Client: The target is a phage tail assembly protein from Paenibacillus: MTEKKTTTPAEAENEGKHVLKFSKPFKFEDQEPITELVFDWDKVNGRKLIALSERLALNDMDSPIKAVNMKFQAAVCAEAAGVPFQLIEELPGGVFGRATAMAQSFLLGLE

The starting nanobody, numbered sequentially, is: EVQLVESGGGVVQPGGSLRLSCVASRISVDELSVAWYRQTPGNQRDWLATIYRGGQLNYADSVKGRFTVSRDNAKNTVYLQMNSLRPEDTALYYCRDYDTNYWGQGTLVTVSS

Structure prediction before any mutation:
Amino acid sequence: MTEKKTTTPAEAENEGKHVLKFSKPFKFEDQEPITELVFDWDKVNGRKLIALSERLALNDMDSPIKAVNMKFQAAVCAEAAGVPFQLIEELPGGVFGRATAMAQSFLLGLE
Amino acid sequence: EVQLVESGGGVVQPGGSLRLSCVASRISVDELSVAWYRQTPGNQRDWLATIYRGGQLNYADSVKGRFTVSRDNAKNTVYLQMNSLRPEDTALYYCRDYDTNYWGQGTLVTVSS
């Protein structure tokens, strides 16, 4: 039983990242459709997480378990993918659920 | 707070070129998702092109091949290079940051013979 996977140049550039491919192209506002999001978790350090929490007006009293806060998870997705927060909010529900699940996994790994 | 200031507008002949600048303050442009829009009197703003903060580019079909967005982090500026300009490109051009919904004040481009 041998399985060998070949990495393309594009896949090599995405190594260490999560790629979320859409089954259908997604159109954000009037922009041309996109087909995937690439999450680079290395872009999201503690300073970024604190800044995101402050920007969203979140605090410990409003959201004591941020790793399961859906709005915070979406903001982390936006930061990791380098796209607007609004774009993440507008994703189809199933795609949004997949994206935020990836962010939750990332956030829990920081504890 | 983020501020965006457009510049580089002016009068140019049909077929000419013009480069617009969108200078950001108080935050690095690579932390902004910046889009270019234009507006003629009595009409809604038309989306032209976007550079997401991750560097991804997206263009309206109507300007593909003529307009190019680029980013210079050293100058904290997003550029819109406009080539093969037509009279229909005459408009007030804006840059916008999607995350803060901040819009610049606009720079006028007039394409006339």

Consultant: All the structures and outcomes here are computed predictions, not measurements.

Client: After Y98H, does the binder bind the target more or less avidly?

Consultant: Less avidly, the prediction suggests. In CDR3, Y98 rests against target F28, E29, Q31 and P84 and hydrogen-bonds to Q31. The smaller histidine keeps most of that but loses E29, and binder Q56 loses its hydrogen bond to the target's A81 backbone. The starting design remains the template.

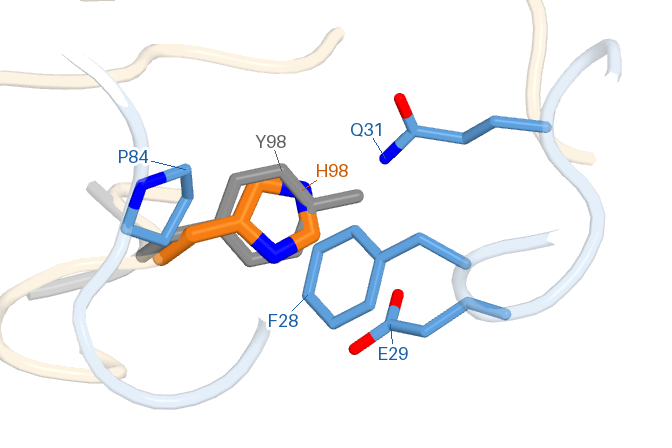
Y98H beside target F28, E29, Q31 and P84, with the old side chain gray, the new one orange and target residues blue. Each close-up shows one of several predicted models, with close polar atoms joined by dashes; only those that persist from model to model count as bonds in the text.

Client: Should I expect R53G to boost binding?

Consultant: No, expect a decline. R53, in CDR2, forms a salt bridge with target E79 and hydrogen-bonds to the backbone of A78 and V83. Glycine makes only a backbone hydrogen bond with target G82, so the missing side-chain contacts probably explain the drop.

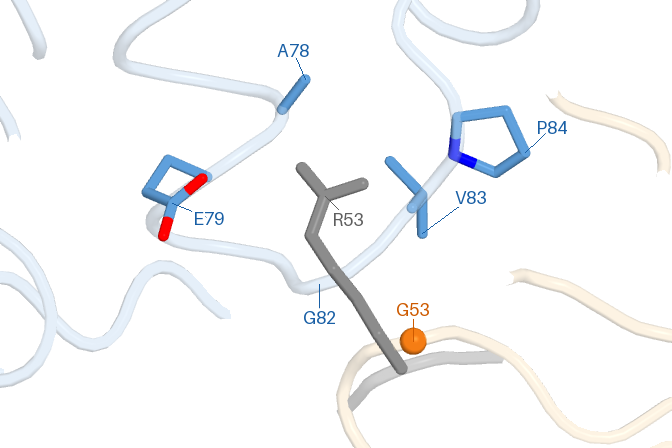
R53G with target A78, E79, G82, V83 and P84.

Client: Real talk, is E31T bad news for binding?

Consultant: No, the predicted news is neutral. Neither glutamate nor threonine holds a steady target contact at this CDR1 position in the current template, so the mutation isn't kept.

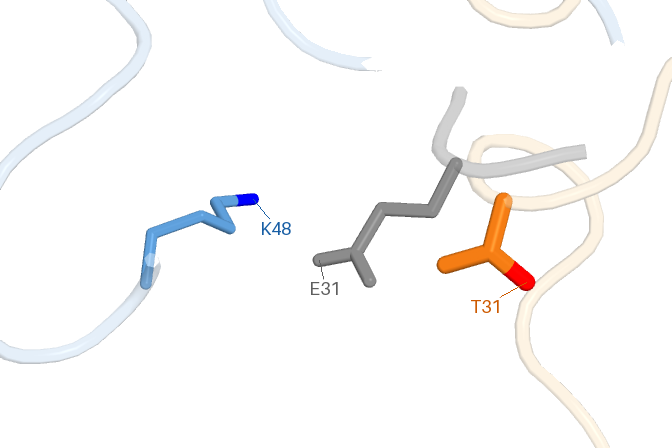
E31T with target K48.

Client: Is this binder improved by R53Y?

Consultant: It appears not; predicted binding stays about level. Tyrosine replaces the salt bridge to target E79 with a hydrogen bond, still bonds to the A78 backbone, and lies against G82 and V83. That suggests a long polar side chain can do this job without a positive charge. The template keeps arginine.

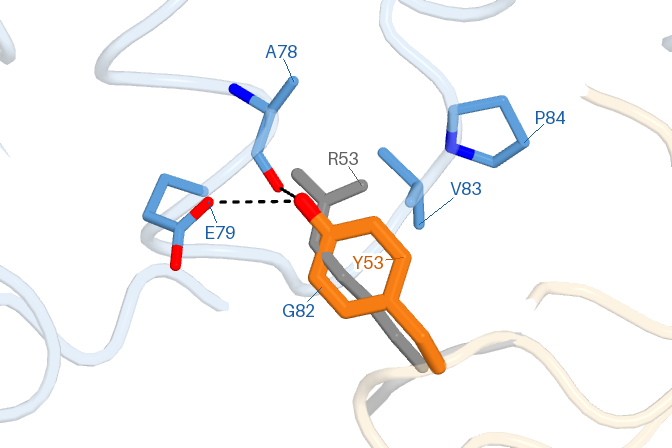
R53Y with target A78, E79, G82, V83 and P84.

Client: How would you describe the impact of Y98L on binding?

Consultant: Positive, most likely, and it enters the template. Leucine touches only target P84, giving up tyrosine's contacts with F28, E29 and Q31, while binder T50 stops packing against Q31. A nonpolar side chain suits a proline ring, which histidine may do less well, but the contacts alone don't explain the gain.

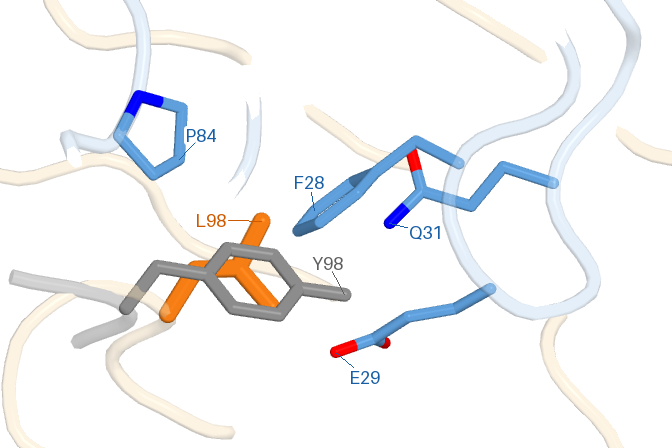
Y98L with target F28, E29, Q31 and P84.

Client: Give a verdict on D99E: tighter, looser, or same binding?

Consultant: Tighter, as modelled. In the Y98L template, D99 in CDR3 only leans on target P84. Glutamate keeps that contact and restores a hydrogen bond to the F85 backbone that the starting design has, plausibly because its extra carbon extends the acid's reach. The template now carries Y98L+D99E.

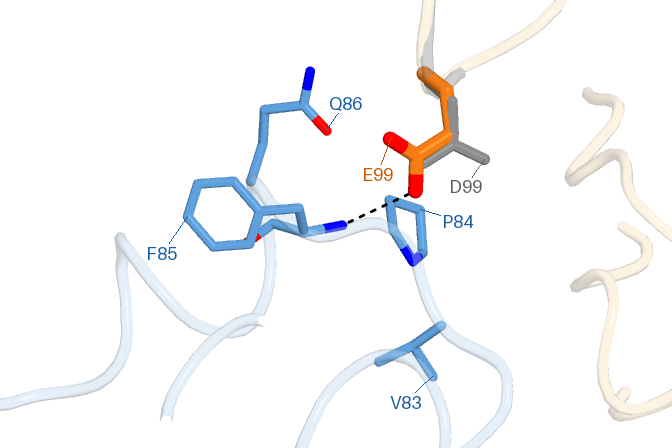
D99E with target V83, P84, F85 and Q86.

Client: After S33A, is binding more or less avid?

Consultant: Much less avid, by prediction. Both residues sit against target P84 from CDR1, but with alanine, CDR2 loses three contacts: Y52 with target L87, R53's salt bridge with E79, and G54's backbone bond with G82. The serine hydroxyl may help position the neighboring loop.

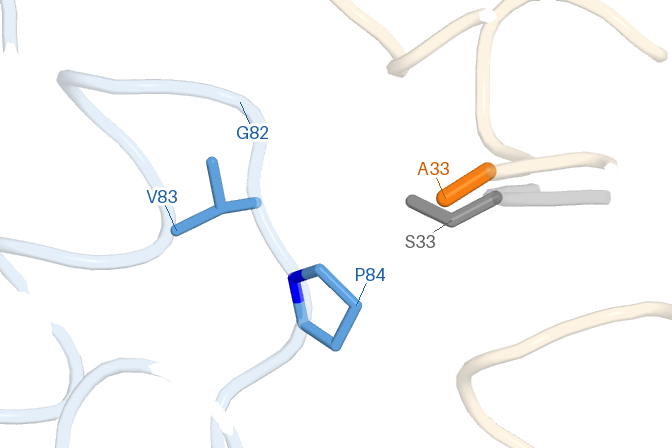
S33A with target G82, V83 and P84.

Client: Should I expect a boost from S28A?

Consultant: No, expect no real change. This CDR1 position has no lasting hold on the target with either residue. Binder Y52 slips off target L87, apparently at little cost, and the template stays as it is.

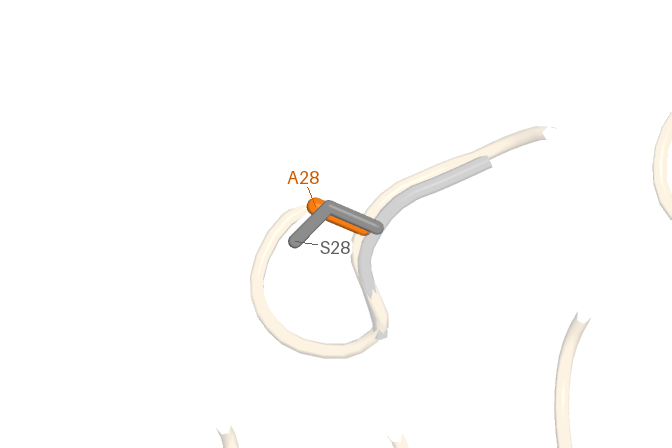
S28A, with no target residue close enough to show.

Client: Real talk, does D30S spell trouble for binding?

Consultant: No, it's computed to be neutral. The binder's D30, also in CDR1, makes no steady target contact, and neither does serine. Binder E99 stops resting on target P84 without an evident penalty. The template keeps aspartate.

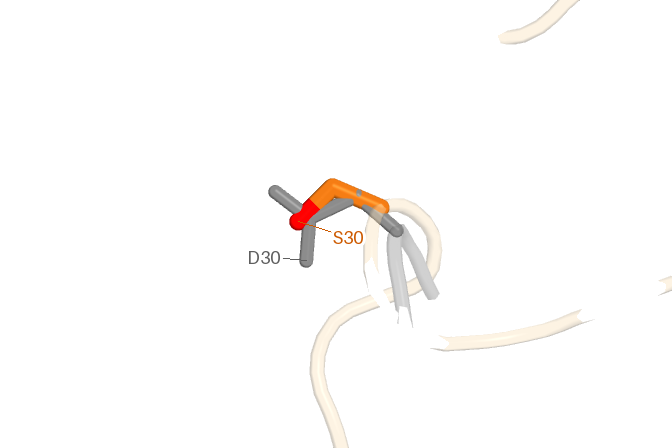
D30S, with no target residue near enough to draw.

Client: Does V34I improve this binder?

Consultant: It appears not; the prediction hardly moves. Neither residue engages the target from this CDR1 position. Framework Y37 picks up a contact with the target's D30, but that brings no clear benefit, so valine stays.

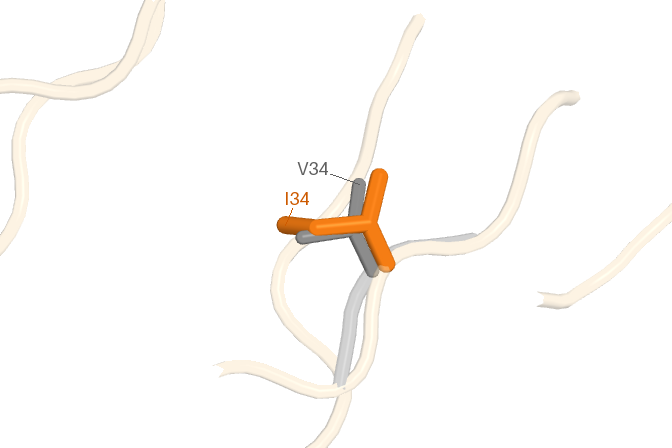
V34I, with no target residue in drawing range.

Client: What impact would you say S33K has on binding?

Consultant: Strongly negative, most likely. The prediction can no longer place the binder reliably on the target. Serine fits against target P84, and a long, charged lysine probably can't be accommodated there, though without a trustworthy structure that is only an inference.

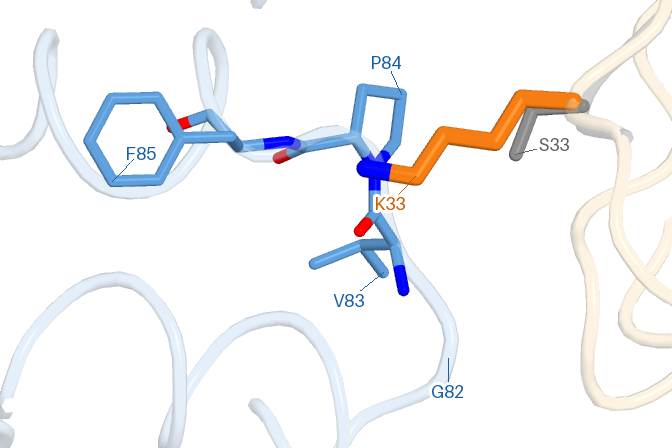
S33K laid onto the template's pose, with target G82, V83, P84 and F85.

Client: Your verdict on Y52L: tighter, looser, or the same?

Consultant: Far looser, in the prediction, and no dependable binding arrangement emerges. Y52 in CDR2 lays its ring against target V83, P84 and L87 and hydrogen-bonds to Q31. Leucine is nonpolar too, but lacks both the broad ring and the hydroxyl; this round can't separate their contributions.

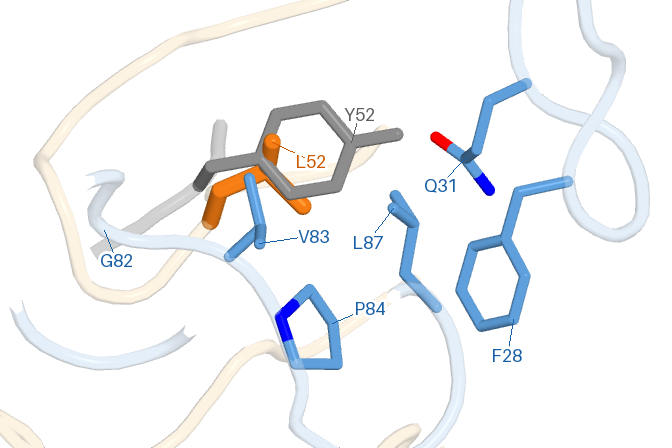
Y52L with target F28, Q31, G82, V83, P84 and L87.

Client: With S33G, does the binder hold the target more or less avidly?

Consultant: Less avidly, the model suggests. Glycine gives up the contact with target P84, and binder Q56 and E99 lose their hydrogen bonds to the backbone of target A81 and F85. All three replacements lack serine's hydroxyl, so a small polar side chain seems to matter. The contacts don't settle why glycine costs less than alanine.

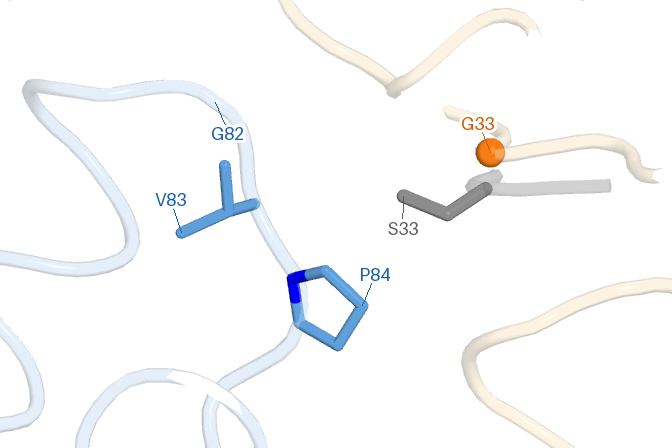
S33G with target G82, V83 and P84.

Client: Should I expect R53I to strengthen binding?

Consultant: No, expect a steep decline. Isoleucine keeps the contacts with target G82 but loses the E79 salt bridge and the bonds to the A78 and V83 backbone. Binder Y52 also leaves target L87. Alongside the glycine and tyrosine results, this suggests the position needs a polar tip that reaches A78 and E79.

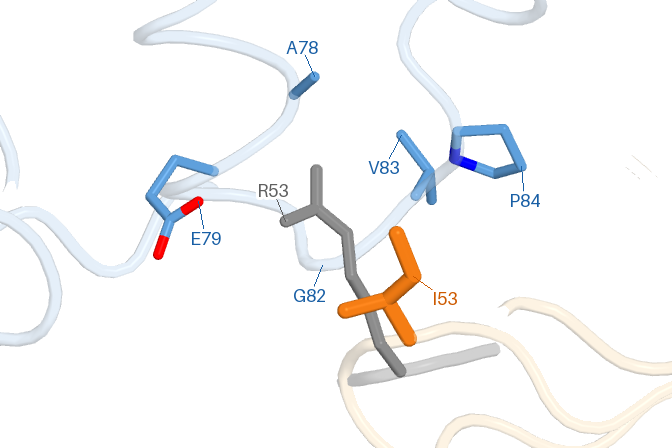
R53I with target A78, E79, G82, V83 and P84.

Client: Real talk, is R96K bad for binding?

Consultant: No, it looks neutral in the prediction. Lysine preserves this CDR3 position's salt bridge with target E29, so either positive residue seems to serve. Elsewhere, binder Y52 loses its hydrogen bond to target Q31 and Y37 gains a contact with target D30. The template keeps arginine.

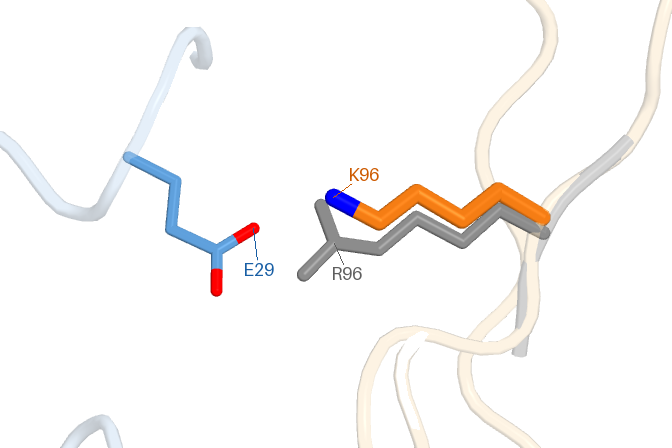
R96K with target E29.

Client: Is the binder improved by E99H?

Consultant: It appears not; predicted binding worsens. Glutamate rests on target P84 and bonds to the F85 backbone, whereas histidine only grazes Q86. Binder Q56 also loses its bond to target A81. A carboxylate readily accepts a hydrogen bond from a backbone amide, and the ring may be poorly placed to substitute.

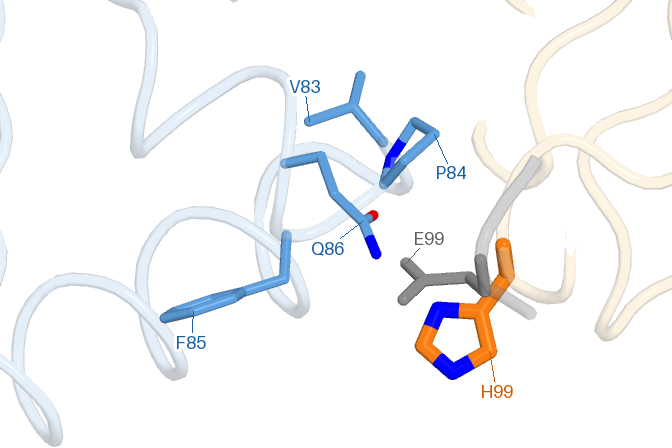
E99H with target V83, P84, F85 and Q86.

Client: How would you describe the effect of Y59F on binding?

Consultant: Negligible, most likely. Either ring only brushes target E32 from CDR2, so the hydroxyl seems dispensable. Small shifts elsewhere, including binder Y37 meeting target D30 and Y52 leaving L87, make no clear net difference. The template is unchanged.

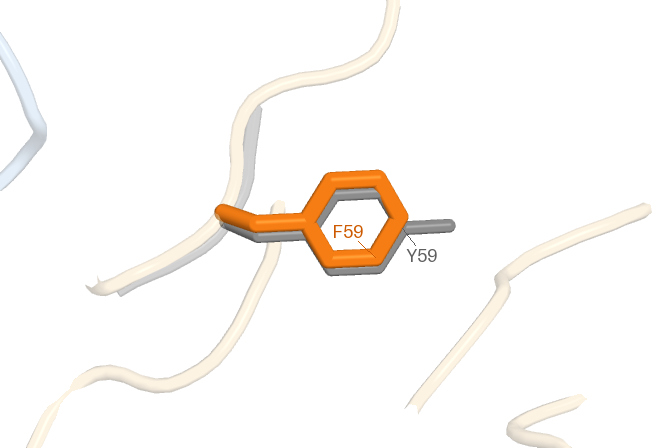
Y59F, with no target residue close enough to include.

Client: Give a verdict on E99L: tighter, looser, or same?

Consultant: Much looser, as computed, with no convincing placement of the binder. Leucine's side chain can't make glutamate's hydrogen bond to the target's F85 backbone. As with histidine, losing that bond is a plausible cause, though there is no reliable structure to check.

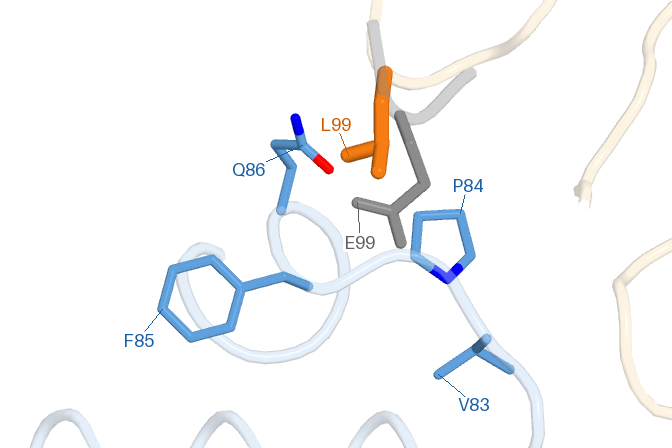
E99L laid onto the template's pose, with target V83, P84, F85 and Q86.

Client: After G54V, does the binder bind more or less avidly?

Consultant: Far less avidly, the prediction indicates. G54 in CDR2 makes a backbone-to-backbone hydrogen bond with target G82. Valine loses it and only skims target K43, A81 and G82, while binder Q56 loses its bond to A81. A branched side chain probably blocks the close approach, or disfavors a loop shape that glycine allows.

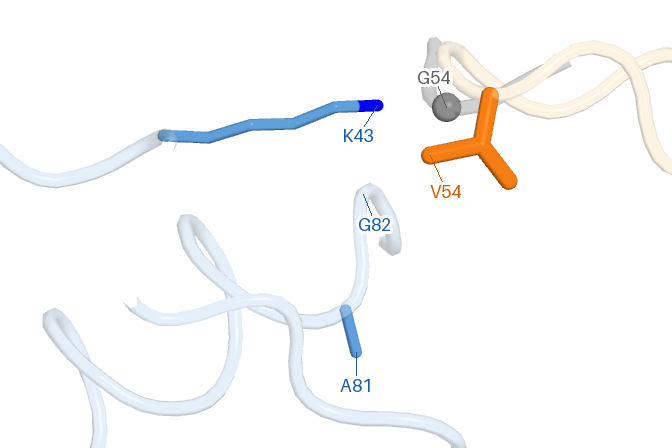
G54V with target K43, A81 and G82.

Client: Which design comes out best overall?

Consultant: The template with Y98L+D99E, which is predicted to bind far better than the start and has a confidently modelled interface: EVQLVESGGGVVQPGGSLRLSCVASRISVDELSVAWYRQTPGNQRDWLATIYRGGQLNYADSVKGRFTVSRDNAKNTVYLQMNSLRPEDTALYYCRDLETNYWGQGTLVTVSS

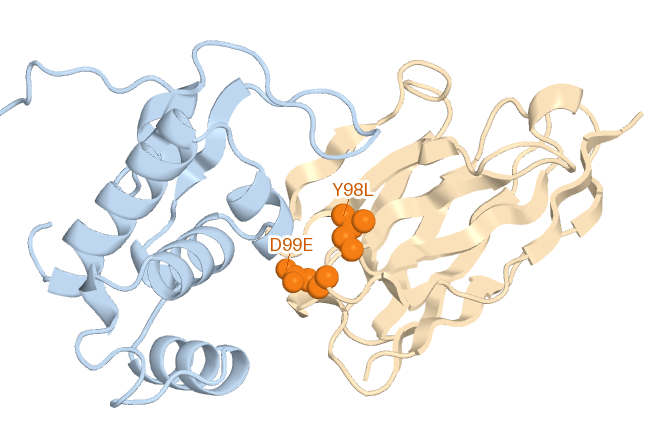
The final complex, with the target pale blue, the binder pale orange and the side chains that differ from the start as orange spheres.

Client: So what does this target want from a binder?

Consultant: The predictions favor a close fit around the target's loop from G82 to P84, with hydrogen bonds to the exposed backbone in and beside it. Around P84, they favor serine at binder position 33, tyrosine at 52 and leucine at 98. Position 53 needs a long polar side chain, arginine or tyrosine, to reach target A78 and E79. Glycine at 54 lets the backbone meet target G82, and glutamate at 99 reaches the F85 backbone.

On the target's loop from E29 to E32, arginine or lysine at binder position 96 pairs with E29. Binder W47, T50 and N58 also touch that loop, but their importance is untested. The mutations tried at binder positions 28, 30, 31, 34 and 59 make little predicted difference, although E31 forms a salt bridge with target K48 in the final model.

The predictions argue against replacing S33 or G54, putting leucine at 52, removing the polar tip at 53, using histidine at 98, or trading the acid at 99 for histidine or leucine. They also caution against judging a side chain by how much it touches, since leucine at 98 touches less of the target than tyrosine and is predicted to bind better.